A protein surface that mixes oily side chains with charged and polar ones poses a double problem: a binder has to cover the former while giving the latter hydrogen bonds to replace those they made with water. The target here, a Nudix hydrolase domain-containing protein from Weissella, presented such a surface to a nanobody.

Target sequence: MMVMENYFKALREKIGHDEIIMPGVAGVLFDATRTKVLLEKRGDGEVGWSLVAGMQNLGESSVTTIIREFKEEAGIDVAVTALIGVDSNFHHTFPSGDQAQIPMTLYEVKQTGGELRADGDETLSLEFVPLADNPKMYNIQHQLVIDQLQRRAPYGWFF

Starting nanobody: QVKLEESGGGLVQAGGSLRLSCAASERIPFQFATAWFRQAPGAEREFVAVIISRDGSTYYADSVKGRFTISRDNAKVTVYLQMNNLKREDTAVYFCAVGYNSPDPGNPAQYFYWGQGTQVTVSS

Computed backbone of the complex, before any changes:
């Protein structure tokens, strides 16, 4: 579905590269032991691991966003079970030169259906990665999540 | 992952000086702030000072104003706390912490990376 891409493209045509606030949502799916988290390996250069995440589109709630992102990226149905925290002052410049401040709402989710896509996409890889491995995340916003989870920070943190 | 290591603590006579260092394992992004907190036995962590990465602005707890100076050396990824005219009540473990720039810099909940602490003991 191209709705999200069209919205941001249309906005950028009007404002150019100026910094905007782009709300993001990320989800934590634990394995049964709660020692591993489902992560994506990016395949496009200076990459690391990523949480399942995406931008909140016009007309979506953050809950709708993360449910959609798990279906699109991992091929599974999920339900949100908890709010983990918010991280509201991360700033990013995309390769295009577009600038954004990305407030992120972070949810814990559980799988309610579907099967994880087979690991065979040469550009993407989904794995349950142990928190104890201190996985290198592709940006500081996602890295902070892993660091907070590893130290078992109580949910409800607000940065 | 930013790791923080404090150094420079020790025993000092009242009226003396110490300089604490907080070495970060990586360059601190400009949207962050670096703070010093301290904790005496049985007490809550108390804000001491903060420096804002973006513009070098500094803020101090009233109890240390005029005696302590926070500063930085970005080439070495180090933040310093110069402590002058030390008093017995300055005795504590001093912690370095990193978080976003916040309108409430004294709130430890706003900081997401912490060092292990360095002991400062002020004797009479």
């Amino acid at each position: 579905m191209m709705v999200m891409e069209n919205y941001f493209k249309a906005l950028r045509e009007k404002i150019g590269h100026d910094e905007i606030i782009m709300p993001g949502v990320a989800g934590v799916l634990f394995d049964a032991t709660r020692t591993k988290v489902l992560l994506e390996k990016r395949g496009d250069g200076e990459v690391g691991w990523s949480l399942v995440a995406g931008m909140q589109n016009l007309g979506e709630s953050s809950v709708t966003t993360i449910i959609r992102e798990f279906k699109e990226e991992a091929g599974i149905d999920v339900a949100v079970t908890a709010l983990i925290g918010v991280d509201s002052n991360f700033h990013h410049t995309f390769p295009s030169g577009d600038q954004a401040q990305i407030p992120m709402t972070l949810y814990e989710v559980k799988q309610t259906g579907g099967e994880l896509r087979a690991d065979g996409d040469e550009t993407l890889s989904l794995e349950f990665v142990p928190l104890a491995d201190n996985p290198k995340m592709y940006n500081i916003q996602h890295q902070l999540v892993i660091d907070q989870l590893q130290r078992r920070a109580p949910y409800g943190w607000f940065f | 992952q930013v790791k923080l290591e404090e150094s420079g603590g020790g025993l000092v006579q009242a009226g003396g000086s110490l300089r604490l260092s907080c070495a970060a394992s990586e360059r601190i992004p400009f949207q962050f702030a670096t703070a010093w907190f301290r904790q005496a036995p049985g007490a809550e962590r108390e804000f001491v000072a903060v420096i804002i990465s973006r513009d070098g602005s500094t803020y101090y707890a009233d109890s240390v104003k005029g005696r302590f100076t926070i500063s930085r050396d970005n080439a070495k990824v180090t933040v310093y706390l110069q402590m002058n005219n030390l008093k017995r009540e300055d005795t504590a473990v001093y912690f370095c912490a990193v978080g976003y720039n916040s309108p409430d810099p004294g709130n430890p909940a706003q900081y997401f990376y912490w060092g292990q602490g360095t002991q400062v003991t002020v004797s009479s």

All structures and changes in binding described here were computed, not measured. Residues are numbered sequentially along each chain, not by an antibody scheme.

At the start, the binder's CDR3 loop placed Tyr100 against target Asp87, Phe112 against target Leu144 and Phe159, and Tyr113 against target Asp147. Its CDR1 loop laid Phe32 on target Ile140. Each candidate was compared with the reference, meaning the best design so far, and its substitutions were kept only if it did better.

## Candidate 1: position 100

Against the reference, the tyrosine 100 to asparagine variant was predicted to lose on affinity. The tyrosine had hydrogen-bonded to target Asp87 and rested against Asp87, Asn89 and Phe159. With asparagine, the binder could not be placed reliably, perhaps because a short amide cannot fill the space of a ring.

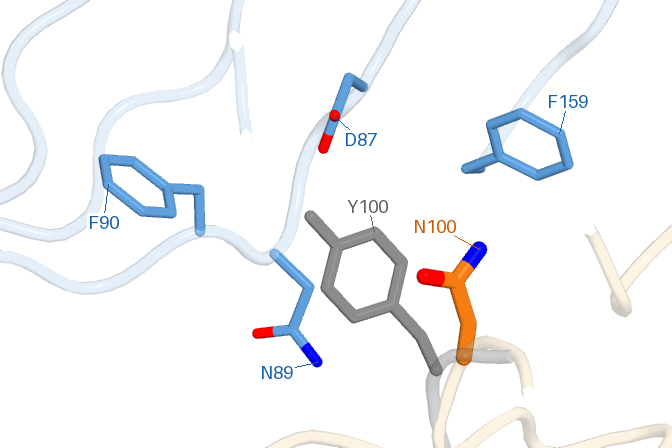
Tyrosine 100 (gray) to asparagine (orange), with the variant laid onto the earlier pose and target Asp87, Asn89, Phe90 and Phe159 in blue. Throughout, dashed lines are the polar contacts of just the one model drawn; the text follows the consensus of the predictions, so the two can differ.

## Candidate 2: position 100

As I read the prediction, tyrosine 100 to arginine was a loss for binding. Arginine might in principle have paired with target Asp87, but no trustworthy arrangement emerged. A flexible, charged chain was apparently a poor replacement for the flat ring.

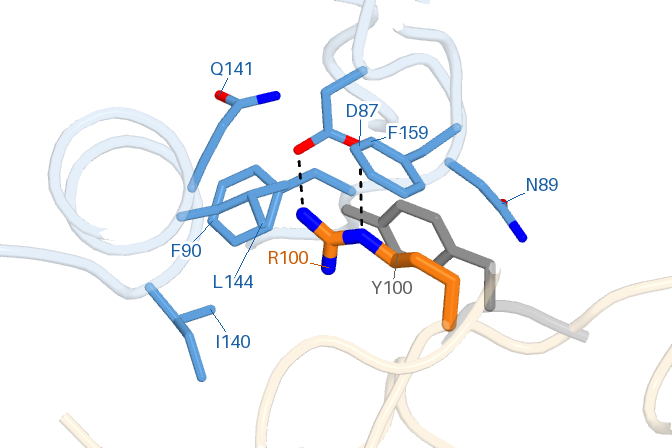
Tyrosine 100 to arginine, with target residues including Asp87, Asn89 and Phe159.

## Candidate 3: position 102

Serine 102 to aspartate was classed as affinity-enhancing in the prediction. This CDR3 serine had made no lasting contact, whereas aspartate hydrogen-bonded to target Asn89, plausibly through its longer reach. The backbone of binder Asn101 also bonded to that residue, while binder Gln31 met target Ile140 and bonded to the backbone of target His91. Binder Gln110 lost its bond to the backbone of target Phe158. This candidate became the reference.

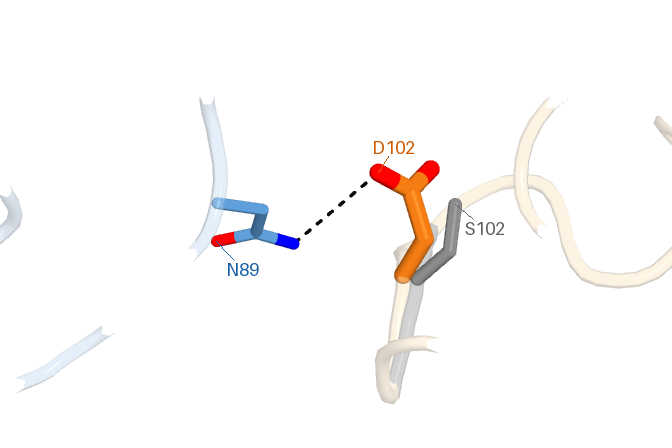
Serine 102 to aspartate beside target Asn89, with the old binder laid onto the new pose.

## Candidate 4: positions 31, 102 and 106

Versus the reference, the variant combining glutamine 31 to arginine, aspartate 102 to serine and glycine 106 to threonine was expected to be much the weaker binder. Gln31 had engaged target His91 and Ile140, Asp102 had bonded to target Asn89, and Gly106 had lacked a regular partner. The new complex was too uncertain to interpret, and this comparison could not apportion the blame.

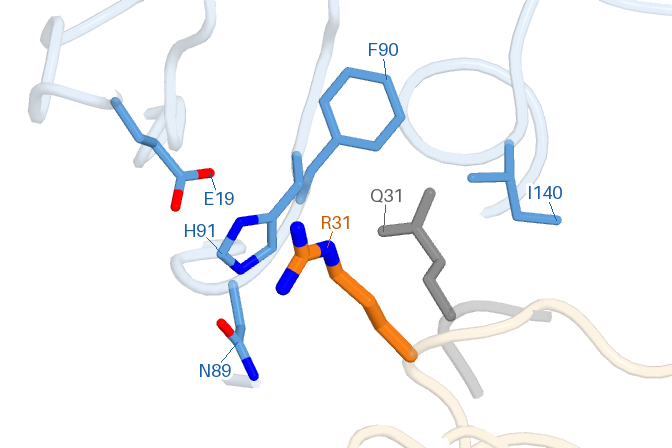
Glutamine 31 to arginine, with target Glu19, Asn89, Phe90, His91 and Ile140.

## Candidate 5: position 112

The phenylalanine 112 to tyrosine variant lost heavily to the reference on predicted affinity. The phenyl ring had lain against target Leu144 and Phe159, and adding a hydroxyl left no dependable binding geometry. Burying a polar group among those oily side chains may have been costly.

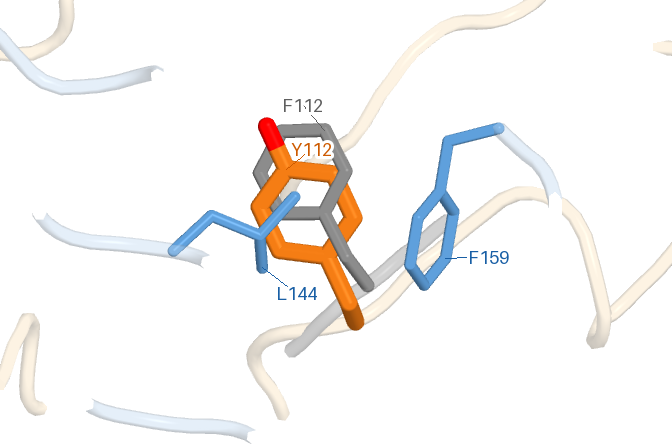
Phenylalanine 112 to tyrosine, with target Leu144 and Phe159.

## Candidate 6: position 112

By my reading, phenylalanine 112 to serine was a large loss for modelled binding. Again the binder found no convincing placement. Small, polar serine presumably could not cover target Leu144 and Phe159 as the ring had.

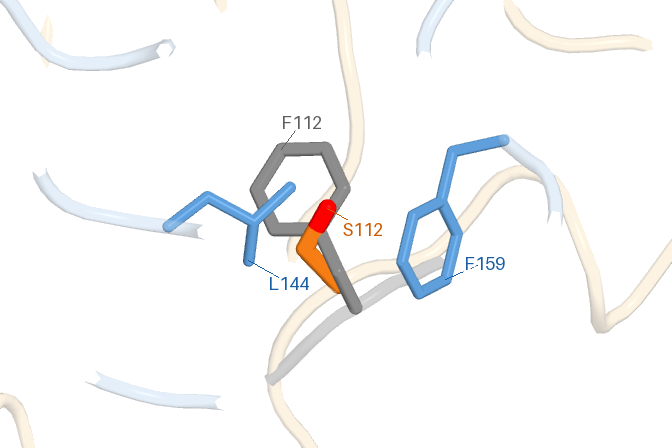
Phenylalanine 112 to serine, with the variant laid onto the earlier pose beside target Leu144 and Phe159.

## Candidate 7: position 29

The prediction put proline 29 to asparagine in the affinity-enhancing class. Proline had only grazed target Ile140, while asparagine settled against it. Releasing proline's backbone constraint may have let CDR1 fit more closely to this helical part of the target. Asn29 joined Asp102 in the reference.

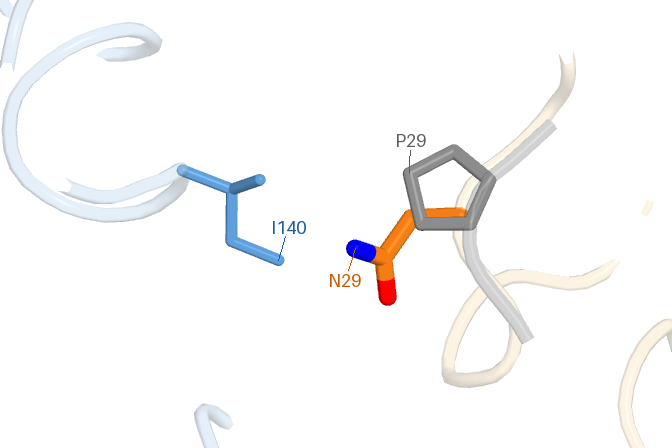
Proline 29 to asparagine, with target Ile140.

## Candidate 8: positions 28, 30 and 32

Versus the reference, the variant with isoleucine 28 to leucine, phenylalanine 30 to serine and phenylalanine 32 to leucine was predicted to be the stronger binder. Positions 28 and 30 had no persistent target contact before or after, and Leu32 took over the packing against target Ile140. The bond from binder Asp102 to target Asn89, apparently unsteady in the preceding design, showed up again. These contacts did not clearly explain the gain or single out a substitution. All three were carried forward.

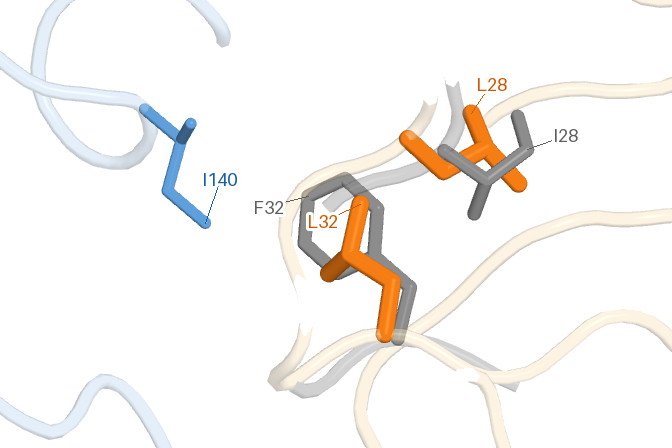
Phenylalanine 32 to leucine and isoleucine 28 to leucine, with target Ile140.

## Candidate 9: position 101

Against the reference, the asparagine 101 to threonine variant lost by a wide margin on computed affinity. Its backbone bond to target Asn89 vanished. Neighbouring Tyr100 gave up its bond to target Asp87 and traded contact with target Phe90 for Phe159, and binder Gln31 left target Ile140. Threonine branches close to the backbone, which may have distorted the loop.

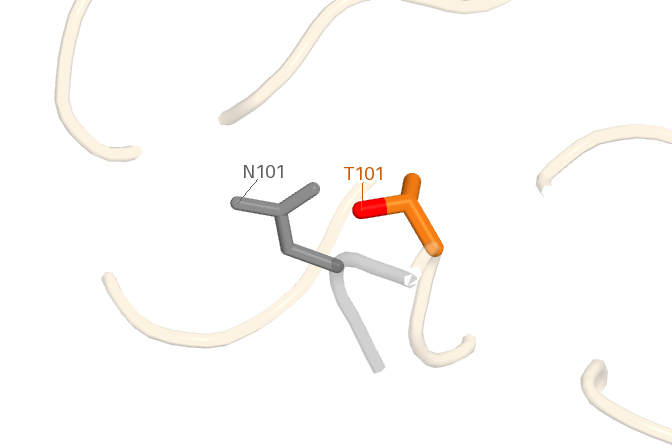
Asparagine 101 to threonine, with the old binder laid onto the new pose and no target residue near enough to draw.

## Candidate 10: position 113

I took tyrosine 113 to phenylalanine as a predicted loss for binding. Tyrosine had leaned on target Leu144, Asp147 and Arg151 and hydrogen-bonded to Asp147. Phenylalanine kept only the packing against Asp147, and binder Asp102 lost its bond to target Asn89. The hydroxyl probably helped hold the ring in place.

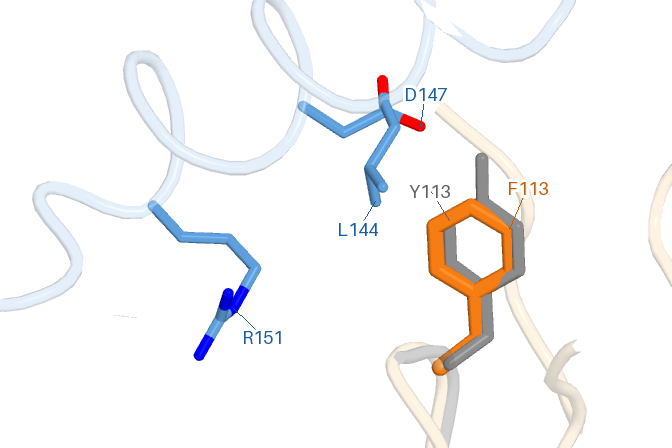
Tyrosine 113 to phenylalanine, with target Leu144, Asp147 and Arg151.

## Candidate 11: position 100

Tyrosine 100 to histidine was computed to be roughly affinity-neutral. Histidine preserved the bond to target Asp87, added another to the backbone of target Asn89, and touched target Asn89 and Phe159. Packing against target Asp87 and Phe90 lapsed, as did that of binder Tyr113 against target Leu144. Taken with asparagine and arginine, this suggested that the position suited a hydrogen-bonding ring. The reference kept tyrosine.

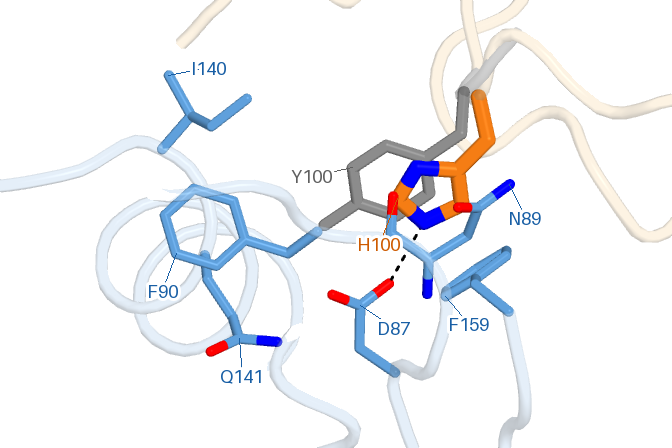
Tyrosine 100 to histidine, with target residues including Asp87, Asn89, Phe90 and Phe159.

## Candidate 12: position 112

Next to the reference, the phenylalanine 112 to glutamine variant was modelled as the weaker binder. Glutamine still reached target Leu144 and Phe159, but the backbone hydrogen bond from position 112 to target Arg151 was gone. An amide was likely a poorer match for this nonpolar patch, even while touching it.

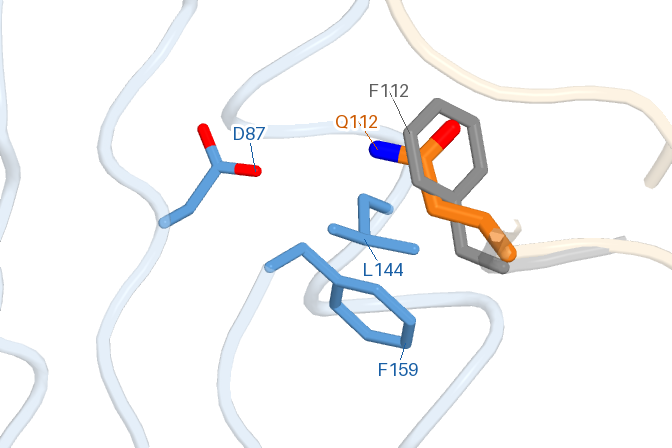
Phenylalanine 112 to glutamine, with target Asp87, Leu144 and Phe159.

## Candidate 13: position 31

The glutamine 31 to arginine variant fell far behind the reference on predicted affinity. Arginine formed a salt bridge with target Glu19 and still touched target His91, but lost the bond to that residue's backbone and the packing against target Phe90 and Ile140. Binder Asn29 and Leu32 also came away from Ile140. The new charge pair seemingly could not repay the disruption across CDR1.

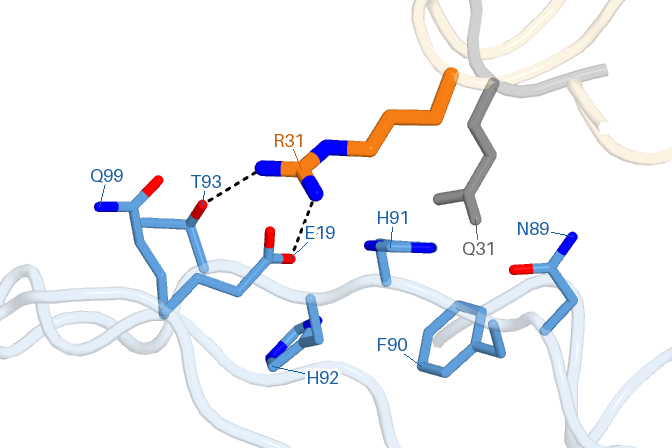
Glutamine 31 to arginine, with target residues including Glu19, Phe90 and His91.

## Candidate 14: position 112

As I saw it, phenylalanine 112 to valine was a loss for predicted binding. Valine retained contact with target Leu144 and Phe159, kept the backbone bond to target Arg151 and also touched target Gln148. Binder Tyr100 gained contact with target Leu144 and Phe159, while binder Gln31 and Leu32 lost target Ile140. The smaller side chain may have let the binder shift at the expense of CDR1.

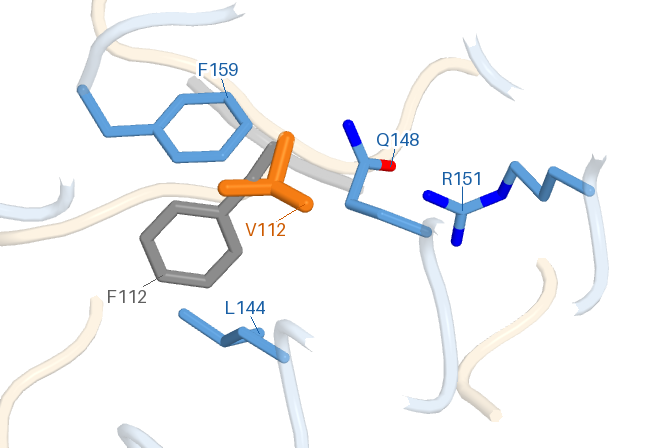
Phenylalanine 112 to valine, with target Leu144, Gln148, Arg151 and Phe159.

## Candidate 15: position 102

Aspartate 102 to glutamine fell in the affinity-neutral class of predictions. Glutamine also hydrogen-bonded to target Asn89, and binder Ala109 picked up contact with target Phe158. A polar group with enough reach therefore seemed to matter more than negative charge. Aspartate stayed in the reference.

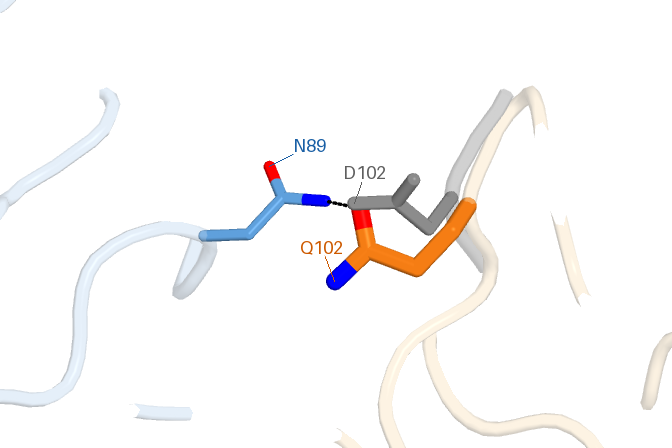
Aspartate 102 to glutamine, with target Asn89.

## Candidate 16: position 101

Versus the reference, the asparagine 101 to aspartate variant was expected to bind about equally well. The backbone bond to target Asn89 survived, plausibly because aspartate, unlike threonine, shares asparagine's shape. A salt bridge appeared between binder Glu26 and target Lys136 without evident net benefit, and the substitution was not kept.

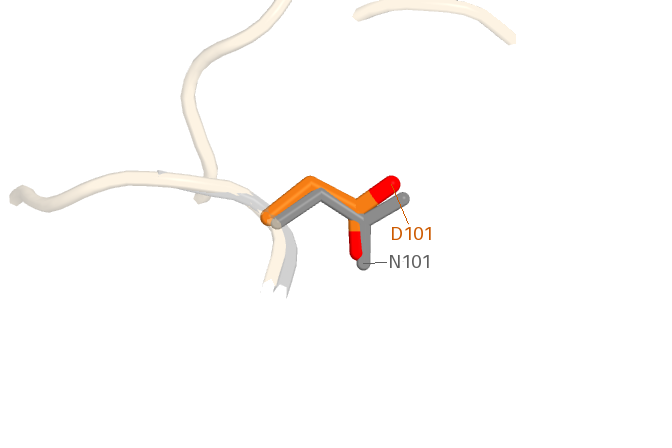
Asparagine 101 to aspartate, with no target residue near enough to draw.

## The resulting design

The best design was candidate 8, predicted to bind far better than the starting nanobody and modelled with a confident interface. It carried Leu28, Asn29, Ser30 and Leu32 in CDR1 and Asp102 in CDR3.

Final sequence: QVKLEESGGGLVQAGGSLRLSCAASERLNSQLATAWFRQAPGAEREFVAVIISRDGSTYYADSVKGRFTISRDNAKVTVYLQMNNLKREDTAVYFCAVGYNDPDPGNPAQYFYWGQGTQVTVSS

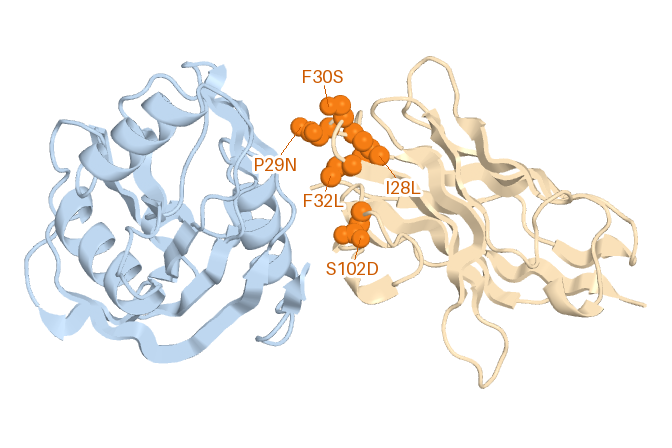
The whole final complex, with the target pale blue, the binder pale orange and side chains that differ from the start as orange spheres.

## What this target wanted

The predictions favored CDR3 rings matched to their surroundings. Binder position 100 suited tyrosine or histidine, each able to bond to target Asp87. Position 112 did best with phenylalanine against target Leu144 and Phe159, and position 113 with tyrosine bonded to target Asp147. Target Asn89 was best served by asparagine or aspartate at binder position 101, bonding through the backbone, and aspartate or glutamine at 102. In CDR1, the favored arrangement gathered Asn29, Gln31 and Leu32 around target Ile140, with Gln31 also bonded to the backbone of target His91.

The predictions argued against asparagine or arginine at binder position 100, threonine at 101, smaller or more polar residues at 112, and removing the hydroxyl at 113. They also disfavored arginine at 31, whose salt bridge came with the loss of CDR1's packing against target Ile140.